Interviewer: The target is the PTS system sucrose-specific IIC component from Erwiniaceae, possibly just one domain of it: MEHQRLATAVLAALGGADNLATLRYCASRVRIRLHDSAQLDRQLIEQQPSVRALLEVTVAPQLTELQLVMGPGQARPLYQALVELVGKK

The starting antibody Fv, numbered sequentially along each chain, is: VH: QVQLQQPGAELVKPGASVKLSCKASGYTSAFDFMHWVKQRPGRGLEWIGRIFPYLGLAAYNEKFKSKATLTVDKPSSTAYMALSSLTSADSAVYYCARVINSFTRRDFYWGQGTTLTVSS VL: QAVVTQESALTTSPGETVTLTCRSSTGAVTTSNNANWVQEKPDHLFTGLIGGTSNRFPGVPARFSGSLIGDKAALTITGGQTEDEAIYFCALIYNGALVFGGGTKLTVL

A model of the two together, with the target as the first chain:
């Protein structure tokens, strides 16, 4: 429930499941690419206590990856909650 | 019809506080946001802030950060804006606006506004 | 910080078509900006016209339409009428905030 609420806020900030082009994670980060980056509400993500930082990383010309920096062990639970919400159409 | 209900008018004294209400027909999704806007004659429209009702989290225009506090009561579907330390500069019409802003759905609804008069 | 720019004033005549524009300092306006158009008449008569770029609010006359034209949001009044004389504001969503233009004063002569 706590991770589901966090994932819901993240999706709202990103313009919803249909705006997600890719969703990945690593040890400390959830990595997101959007179809339309203009849809981002940065402050809503930054207001989440569990998100330590929101980074925008240019991975190619005109392609920015959003990276949510999480605490140790917290990237996977958020990633899994996001996958579950995206699959619940 | 009317999806947002605001009181028509409020009369308050300088130095006081007021809590303006905006009753919605319910929050239908996690992409549903409530915005607040100030209108003064000849001064255009000013964005005060927005609240994310799903989690009760607010964001503010820096100009209003010390003046306004946004809250929501989810059971009654009512958003509130508290304005503190009122002066004549706070006399204005205040609108709430319900914004749905997801990749596949973009909707925008205005309340009818509350006229706030700050007068001795 | 996004700045939204509108024409300060436009003049039209009854029966003519006029287009008001809404430009963003941050780049092209897209549907993600959820463009909204509102009409202000004397005595603070505030009427919502268009939301979601092109969606007319209930009760708004069909002569009002919203679109994207080039890099801008646009409000088109087809066959304008004398009662359309007003100030028109556009608003865009940017980074979760609502950013207003300065308004266009439309005169109908």
């Amino acid at each position: 429930m706590e991770h589901q609420r966090l994932a819901t806020a993240v999706l709202a900030a990103l313009g919803g499941a249909d705006n997600l082009a890719t969703l990945r994670y690593c040890a400390s980060r959830v990595r997101i690419r959007l179809h339309d980056s203009a849809q981002l509400d940065r402050q809503l993500i930054e207001q989440q206590p569990s998100v330590r930082a929101l980074l925008e990383v240019t991975v190619a010309p005109q392609l920015t990856e959003l990276q949510l920096v999480m605490g140790p062990g917290q990237a996977r639970p958020l990633y899994q909650a996001l996958v579950e919400l995206v699959g619940k159409k | 019809q009317v999806q947002l209900q605001q009181p028509g008018a409020e009369l308050v004294k300088p130095g006081a506080s007021v809590k303006l209400s905006c009753k919605a027909s319910g929050y239908t999704s996690a992409f549903d946001f409530m915005h607040w806007v100030k209108q003064r004659p000849g001064r255009g429209l000013e964005w005060i802030g927005r609240i994310f009702p799903y989690l009760g989290l607010a964001a503010y225009n820096e100009k209003f950060k010390s003046k306004a506090t946004l809250t929501v009561d989810k059971p009654s579907s009512t958003a509130y804006m508290a304005l503190s330390s009122l002066t004549s500069a706070d006399s204005a019409v205040y609108y709430c606006a319900r914004v749905i802003n997801s990749f596949t759905r973009r909707d925008f609804y205005w309340g009818q506004g509350t006229t706030l008069t700050v007068s001795s | 910080q996004a700045v939204v720019t509108q024409e300060s004033a436009l003049t039209t005549s009854p029966g003519e078509t006029v287009t008001l524009t809404c430009r963003s300092s941050t780049g092209a306006v897209t549907t993600s900006n959820n463009a909204n158009w509102v009409q202000e008449k004397p005595d603070h008569l505030f009427t919502g016209l268009i939301g979601g770029t092109s969606n007319r609010f209930p009760g708004v006359p069909a002569r009002f339409s919203g679109s994207l034209i080039g890099d801008k949001a646009a409000l088109t009044i087809t066959g304008g009428q004398t009662e359309d004389e007003a100030i028109y504001f556009c608003a865009l969503i940017y980074n979760g905030a609502l950013v207003f233009g300065g308004g266009t004063k439309l005169t109908v002569l």

All structures and outcomes here are computed predictions, not laboratory measurements.

Heavy-chain Tyr54 in CDR-H2 rests against the target's Thr8. What is the expected effect of Tyr54→Met on binding?

Designer: It is expected to diminish binding sharply. The variant has no reliable docked position, which suggests a flexible chain cannot replace the broad ring against this helix.

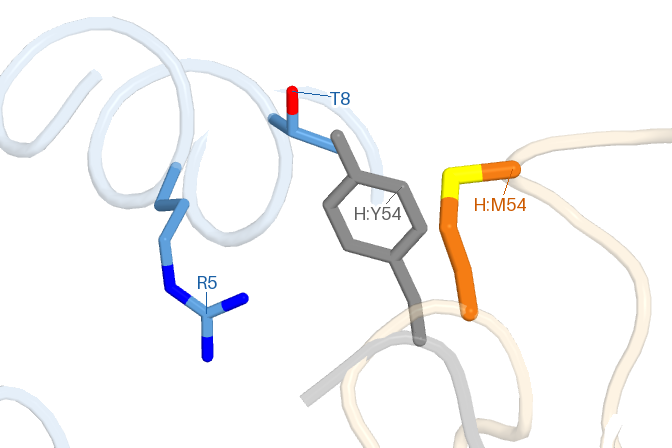
Heavy-chain Tyr54→Met near target Arg5 and Thr8, with the old side chain gray, the new one orange and target residues blue. In every panel, a dashed line is a polar contact in that particular model; the text follows the consensus of the predictions, so the two can differ.

Interviewer: Heavy-chain Phe52, in the same loop, lies against target Ala9, Ala12 and Leu44. Your verdict on Phe52→Val?

Designer: Predicted neutral, so the parent sequence stays. Valine reaches only Leu44, and heavy-chain Phe33 loses its own contact there. Apparently the ring's reach to the alanines is dispensable.

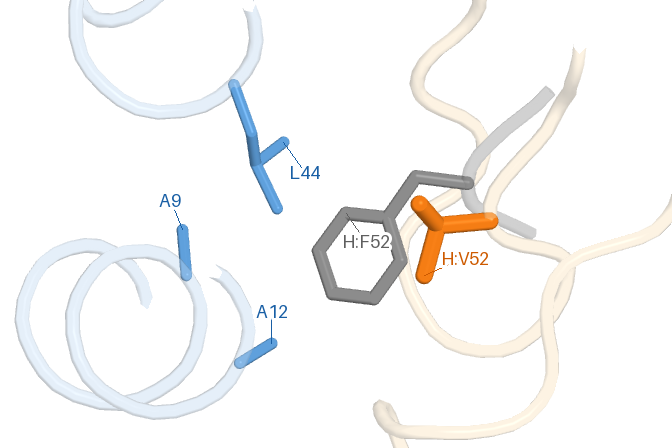
Heavy-chain Phe52→Val with target Ala9, Ala12 and Leu44.

Interviewer: Back to heavy-chain Tyr54, on target Thr8. Would you expect Tyr54→His to help the binder engage?

Designer: No, it should hinder engagement severely. No dependable binding arrangement emerges. Histidine is aromatic but smaller and more polar, so a ring alone seems insufficient.

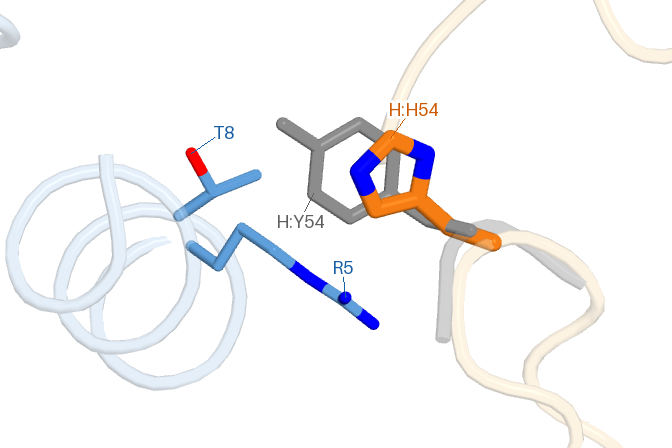
Heavy-chain Tyr54→His beside target Arg5 and Thr8.

Interviewer: Heavy-chain Phe31 in CDR-H1 covers target Ala12 and Gly16. Is Phe31→His a gain, a loss or neutral?

Designer: A predicted loss, with the docking left uncertain. Alanine and glycine offer no polar side chains, so a hydrophobic ring probably suits them better.

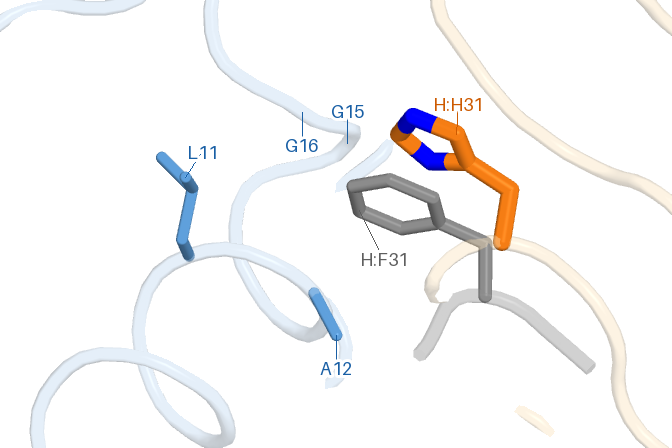
Heavy-chain Phe31→His with target Leu11, Ala12, Gly15 and Gly16.

Interviewer: Would heavy-chain Tyr54→Asn, again replacing the ring on target Thr8, bind better or worse than the parent sequence?

Designer: Worse, by prediction, though less drastically than methionine or histidine. It too lacks a trustworthy pose, so contacts cannot explain that difference. All these replacements may miss tyrosine's large, flat surface.

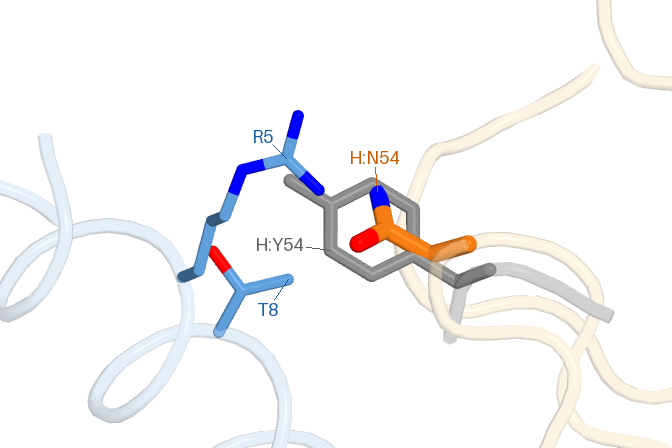
Heavy-chain Tyr54→Asn near target Arg5 and Thr8.

Interviewer: Heavy-chain Arg106 in CDR-H3 hydrogen-bonds to target Gln39. Tell me if Arg106→Lys compromises binding.

Designer: It doesn't; it is predicted to strengthen it, and this becomes the parent sequence. Lysine keeps both the positive charge and the bond to Gln39. Its smaller tip may fit more easily, but the contacts don't account for the gain.

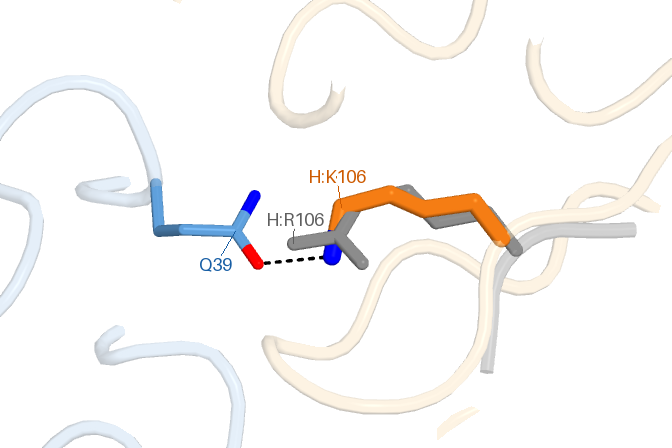
Heavy-chain Arg106→Lys with target Gln39.

Interviewer: Light-chain Asn95 in CDR-L3 now just grazes target Leu40, Asp41 and Arg42. What should Asn95→Leu do to binding?

Designer: It is expected to weaken it. Leucine packs against Ala38 and Leu40 and forms a backbone-to-backbone hydrogen bond with Ala38, so added contact is no guarantee. A bulky hydrophobic group may sit poorly beside these charged residues.

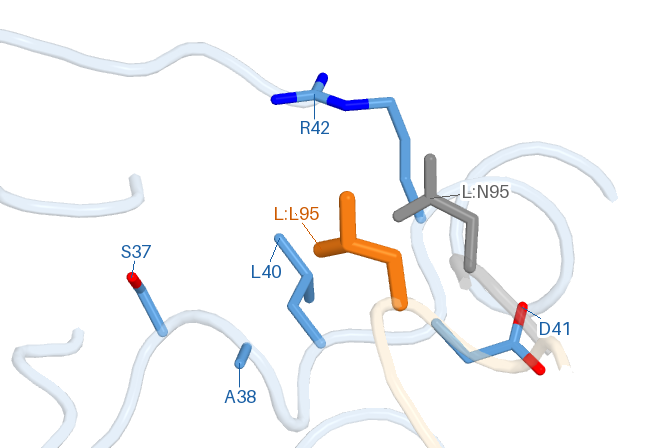
Light-chain Asn95→Leu with target Ala38, Leu40, Asp41 and Arg42.

Interviewer: Heavy-chain Leu57 in CDR-H2 brushes target Leu44, Gln47 and Gln48. How do you judge Leu57→Met?

Designer: Neutral in the model, and it isn't kept. Methionine settles more fully against those residues, but heavy-chain Leu55 loses contact with target Ala9. The changes may cancel.

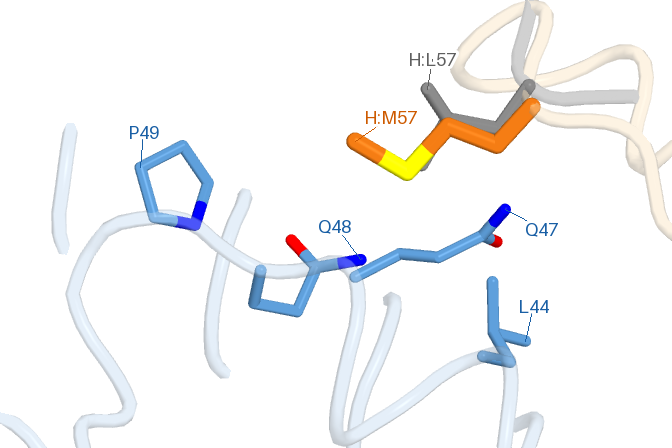
Heavy-chain Leu57→Met among target Leu44, Gln47 and Gln48.

Interviewer: Light-chain Ser32 in CDR-L1 hydrogen-bonds to target Asp36 and touches Ala38 and Gln39. Would Ser32→Gly help engagement?

Designer: Yes, it is predicted to help, and it joins Lys106 in the parent sequence. Glycine bonds to Asp36 through its backbone, and light-chain Thr30 gains a hydrogen bond to that same aspartate. Removing the side chain probably lets the loop settle around it.

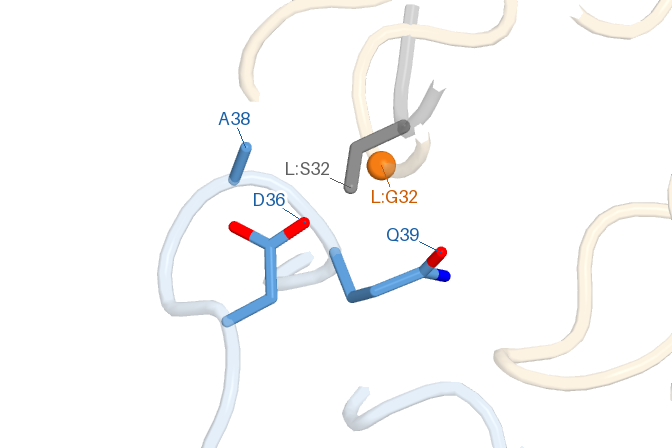
Light-chain Ser32→Gly with target Asp36, Ala38 and Gln39.

Interviewer: Heavy-chain Phe33 in CDR-H1 leans on target Leu44. How would you label Phe33→Tyr?

Designer: A large predicted loss. Tyrosine hydrogen-bonds to Asp41 instead of packing on Leu44. The hydroxyl may displace the ring or intrude on the salt bridge between Asp41 and heavy-chain Arg50.

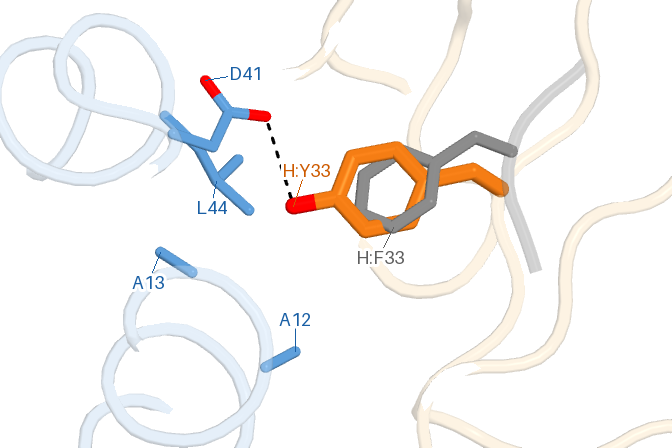
Heavy-chain Phe33→Tyr with target Ala12, Ala13, Asp41 and Leu44.

Interviewer: Light-chain Thr30 has that hydrogen bond to target Asp36. How would Thr30→Asp compare with the parent sequence?

Designer: Its predicted binding is far worse. The new aspartate makes no lasting contact with the target. It replaces a hydrogen-bond donor with a negative charge, which Asp36 likely repels.

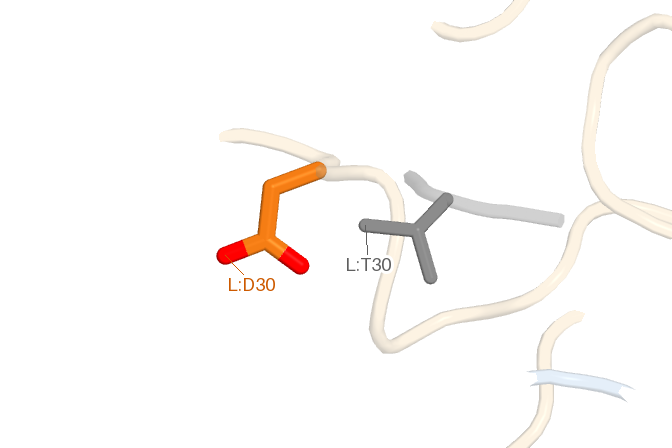
Light-chain Thr30→Asp, with the old binder laid onto the new pose and no target residue close enough to draw.

Interviewer: Heavy-chain Leu55 in CDR-H2 skims target Arg5, Ala9 and Gln48. Does Leu55→Asp compromise binding?

Designer: Yes, badly, according to the prediction. Aspartate hydrogen-bonds to Gln48, but no salt bridge to Arg5 appears, and heavy-chain Lys106 loses its bond to target Gln39. A charge in this largely hydrophobic loop may shift the whole fit.

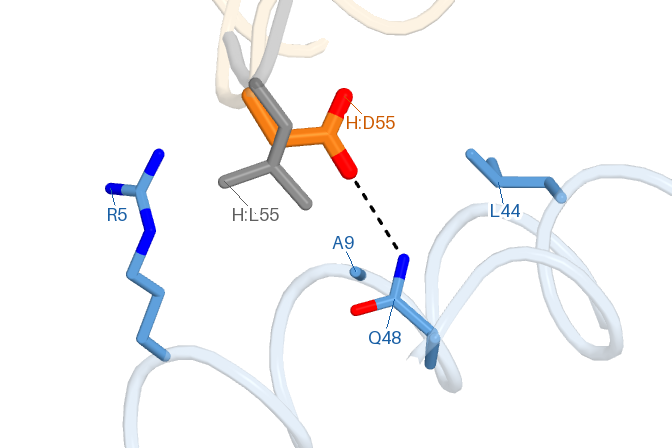
Heavy-chain Leu55→Asp with target Arg5, Ala9, Leu44 and Gln48.

Interviewer: Heavy-chain Arg50 in CDR-H2 forms the salt bridge with target Asp41. What effect do you expect from Arg50→Trp?

Designer: I expect much weaker binding. The model cannot place this variant with confidence. Tryptophan is bulky and uncharged, so it probably crowds the site while leaving Asp41 without its partner.

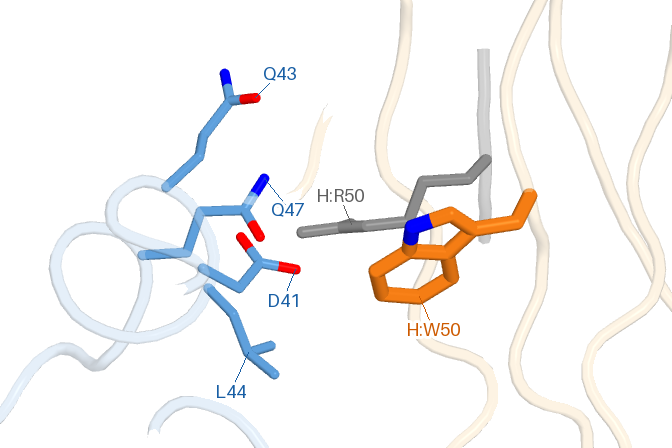
Heavy-chain Arg50→Trp, laid onto the earlier design's pose, with target Asp41, Gln43, Leu44 and Gln47.

Interviewer: Heavy-chain Phe103 in CDR-H3 packs against target Asp18, Asn19, His35 and Asp36, and its backbone bonds to that of Gly15. What's the verdict on Phe103→Leu?

Designer: Predicted to be detrimental. Leucine touches only Ala17, and the bond from heavy-chain Lys106 to target Gln39 disappears. The flat ring seems necessary to seat this loop.

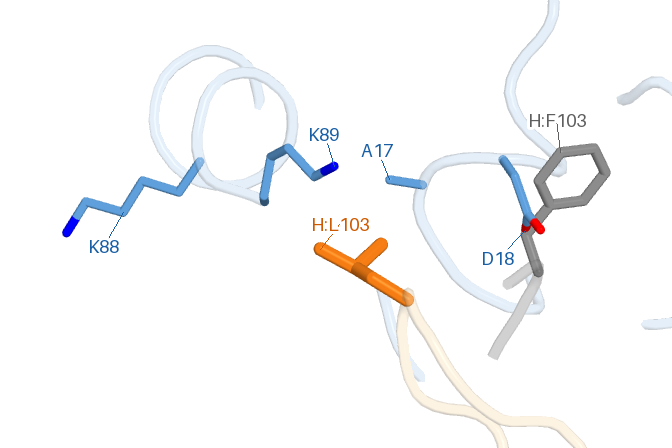
Heavy-chain Phe103→Leu, with the old binder laid onto the new pose, near target Ala17, Asp18, Lys88 and Lys89.

Interviewer: Light-chain Asn95 still only grazes target Leu40, Asp41 and Arg42. Should Asn95→Ser help engagement?

Designer: No, predicted engagement is about the same, so asparagine stays. Serine lightly touches the same residues, plus Gln43. Given the leucine result, small polar side chains seem the better match here.

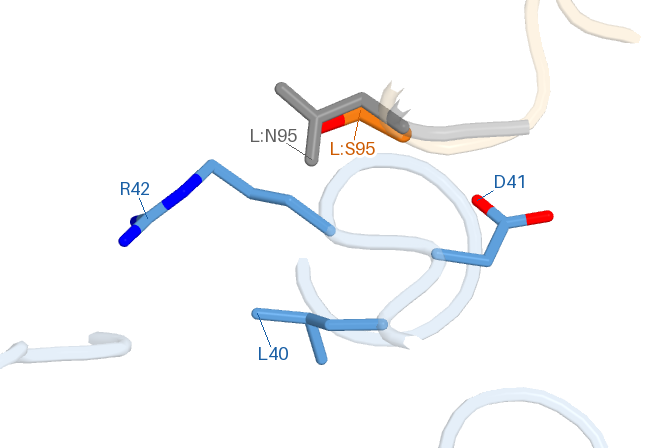
Light-chain Asn95→Ser with target Leu40, Asp41 and Arg42.

Interviewer: Heavy-chain Phe52 still lies against target Ala9, Ala12 and Leu44. Gain, loss or neutral for Phe52→Leu?

Designer: A predicted gain, and it is kept. Leucine packs only on Leu44, while heavy-chain Leu55 picks up target Thr8 and light-chain Asn95 picks up target Arg42. Dropping the ring may let the binder sit closer. Leucine also preserves the packing of heavy-chain Phe33 on Leu44, which valine loses, perhaps because it is too short.

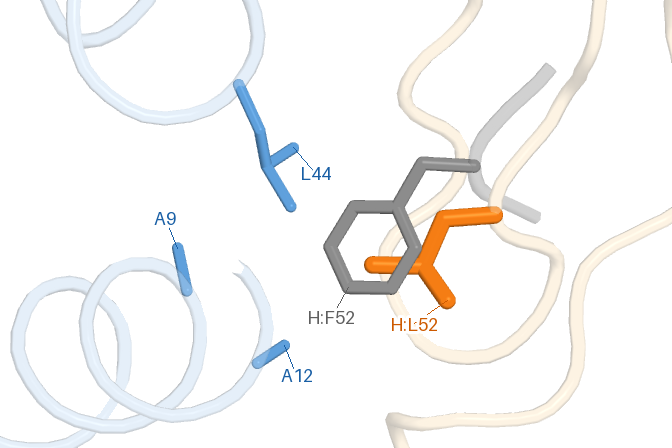
Heavy-chain Phe52→Leu with target Ala9, Ala12 and Leu44.

Interviewer: Which design is best overall?

Designer: The one with heavy-chain Phe52→Leu/Arg106→Lys and light-chain Ser32→Gly. It has a confidently modelled interface and is predicted to bind far better than the start: VH: QVQLQQPGAELVKPGASVKLSCKASGYTSAFDFMHWVKQRPGRGLEWIGRILPYLGLAAYNEKFKSKATLTVDKPSSTAYMALSSLTSADSAVYYCARVINSFTRKDFYWGQGTTLTVSS VL: QAVVTQESALTTSPGETVTLTCRSSTGAVTTGNNANWVQEKPDHLFTGLIGGTSNRFPGVPARFSGSLIGDKAALTITGGQTEDEAIYFCALIYNGALVFGGGTKLTVL

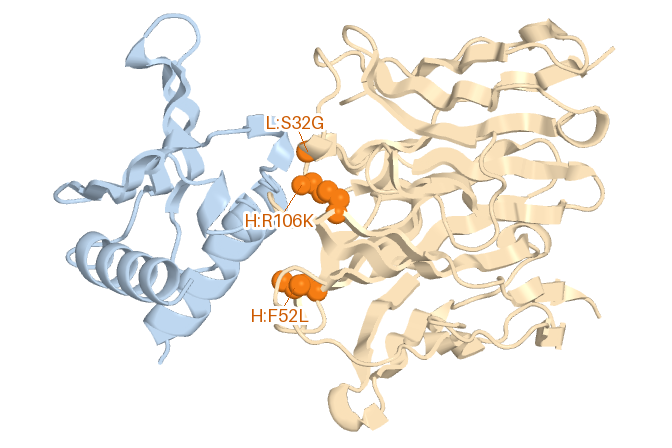
The whole final complex, with the target pale blue, the binder pale orange and the side chains that differ from the start as orange spheres.

Interviewer: So what does this target want from a binder?

Designer: The predictions favor hydrophobic cover for its helices. On the heavy chain, that means Tyr54 on target Thr8, Phe31 over Ala12 and Gly16, Phe33 and a medium-sized Leu52 on Leu44, and Leu55 by Arg5, Thr8 and Ala9. Position 57 accepts leucine or methionine. Heavy-chain Phe103 supplies a ring for the target's Asp18, Asn19, His35 and Asp36.

They also favor specific polar partners: heavy-chain Arg50 for target Asp41, heavy-chain Lys106 for Gln39, and light-chain Thr30 and the Gly32 backbone for Asp36. Light-chain position 95 does best small and polar.

They disfavor replacing the rings at heavy-chain 31, 54 and 103, adding a hydroxyl at heavy-chain 33, trading Arg50's charge for bulk, and putting aspartate at heavy-chain 55 or light-chain 30. A mutation's new contact matters less than how the surrounding interface holds together.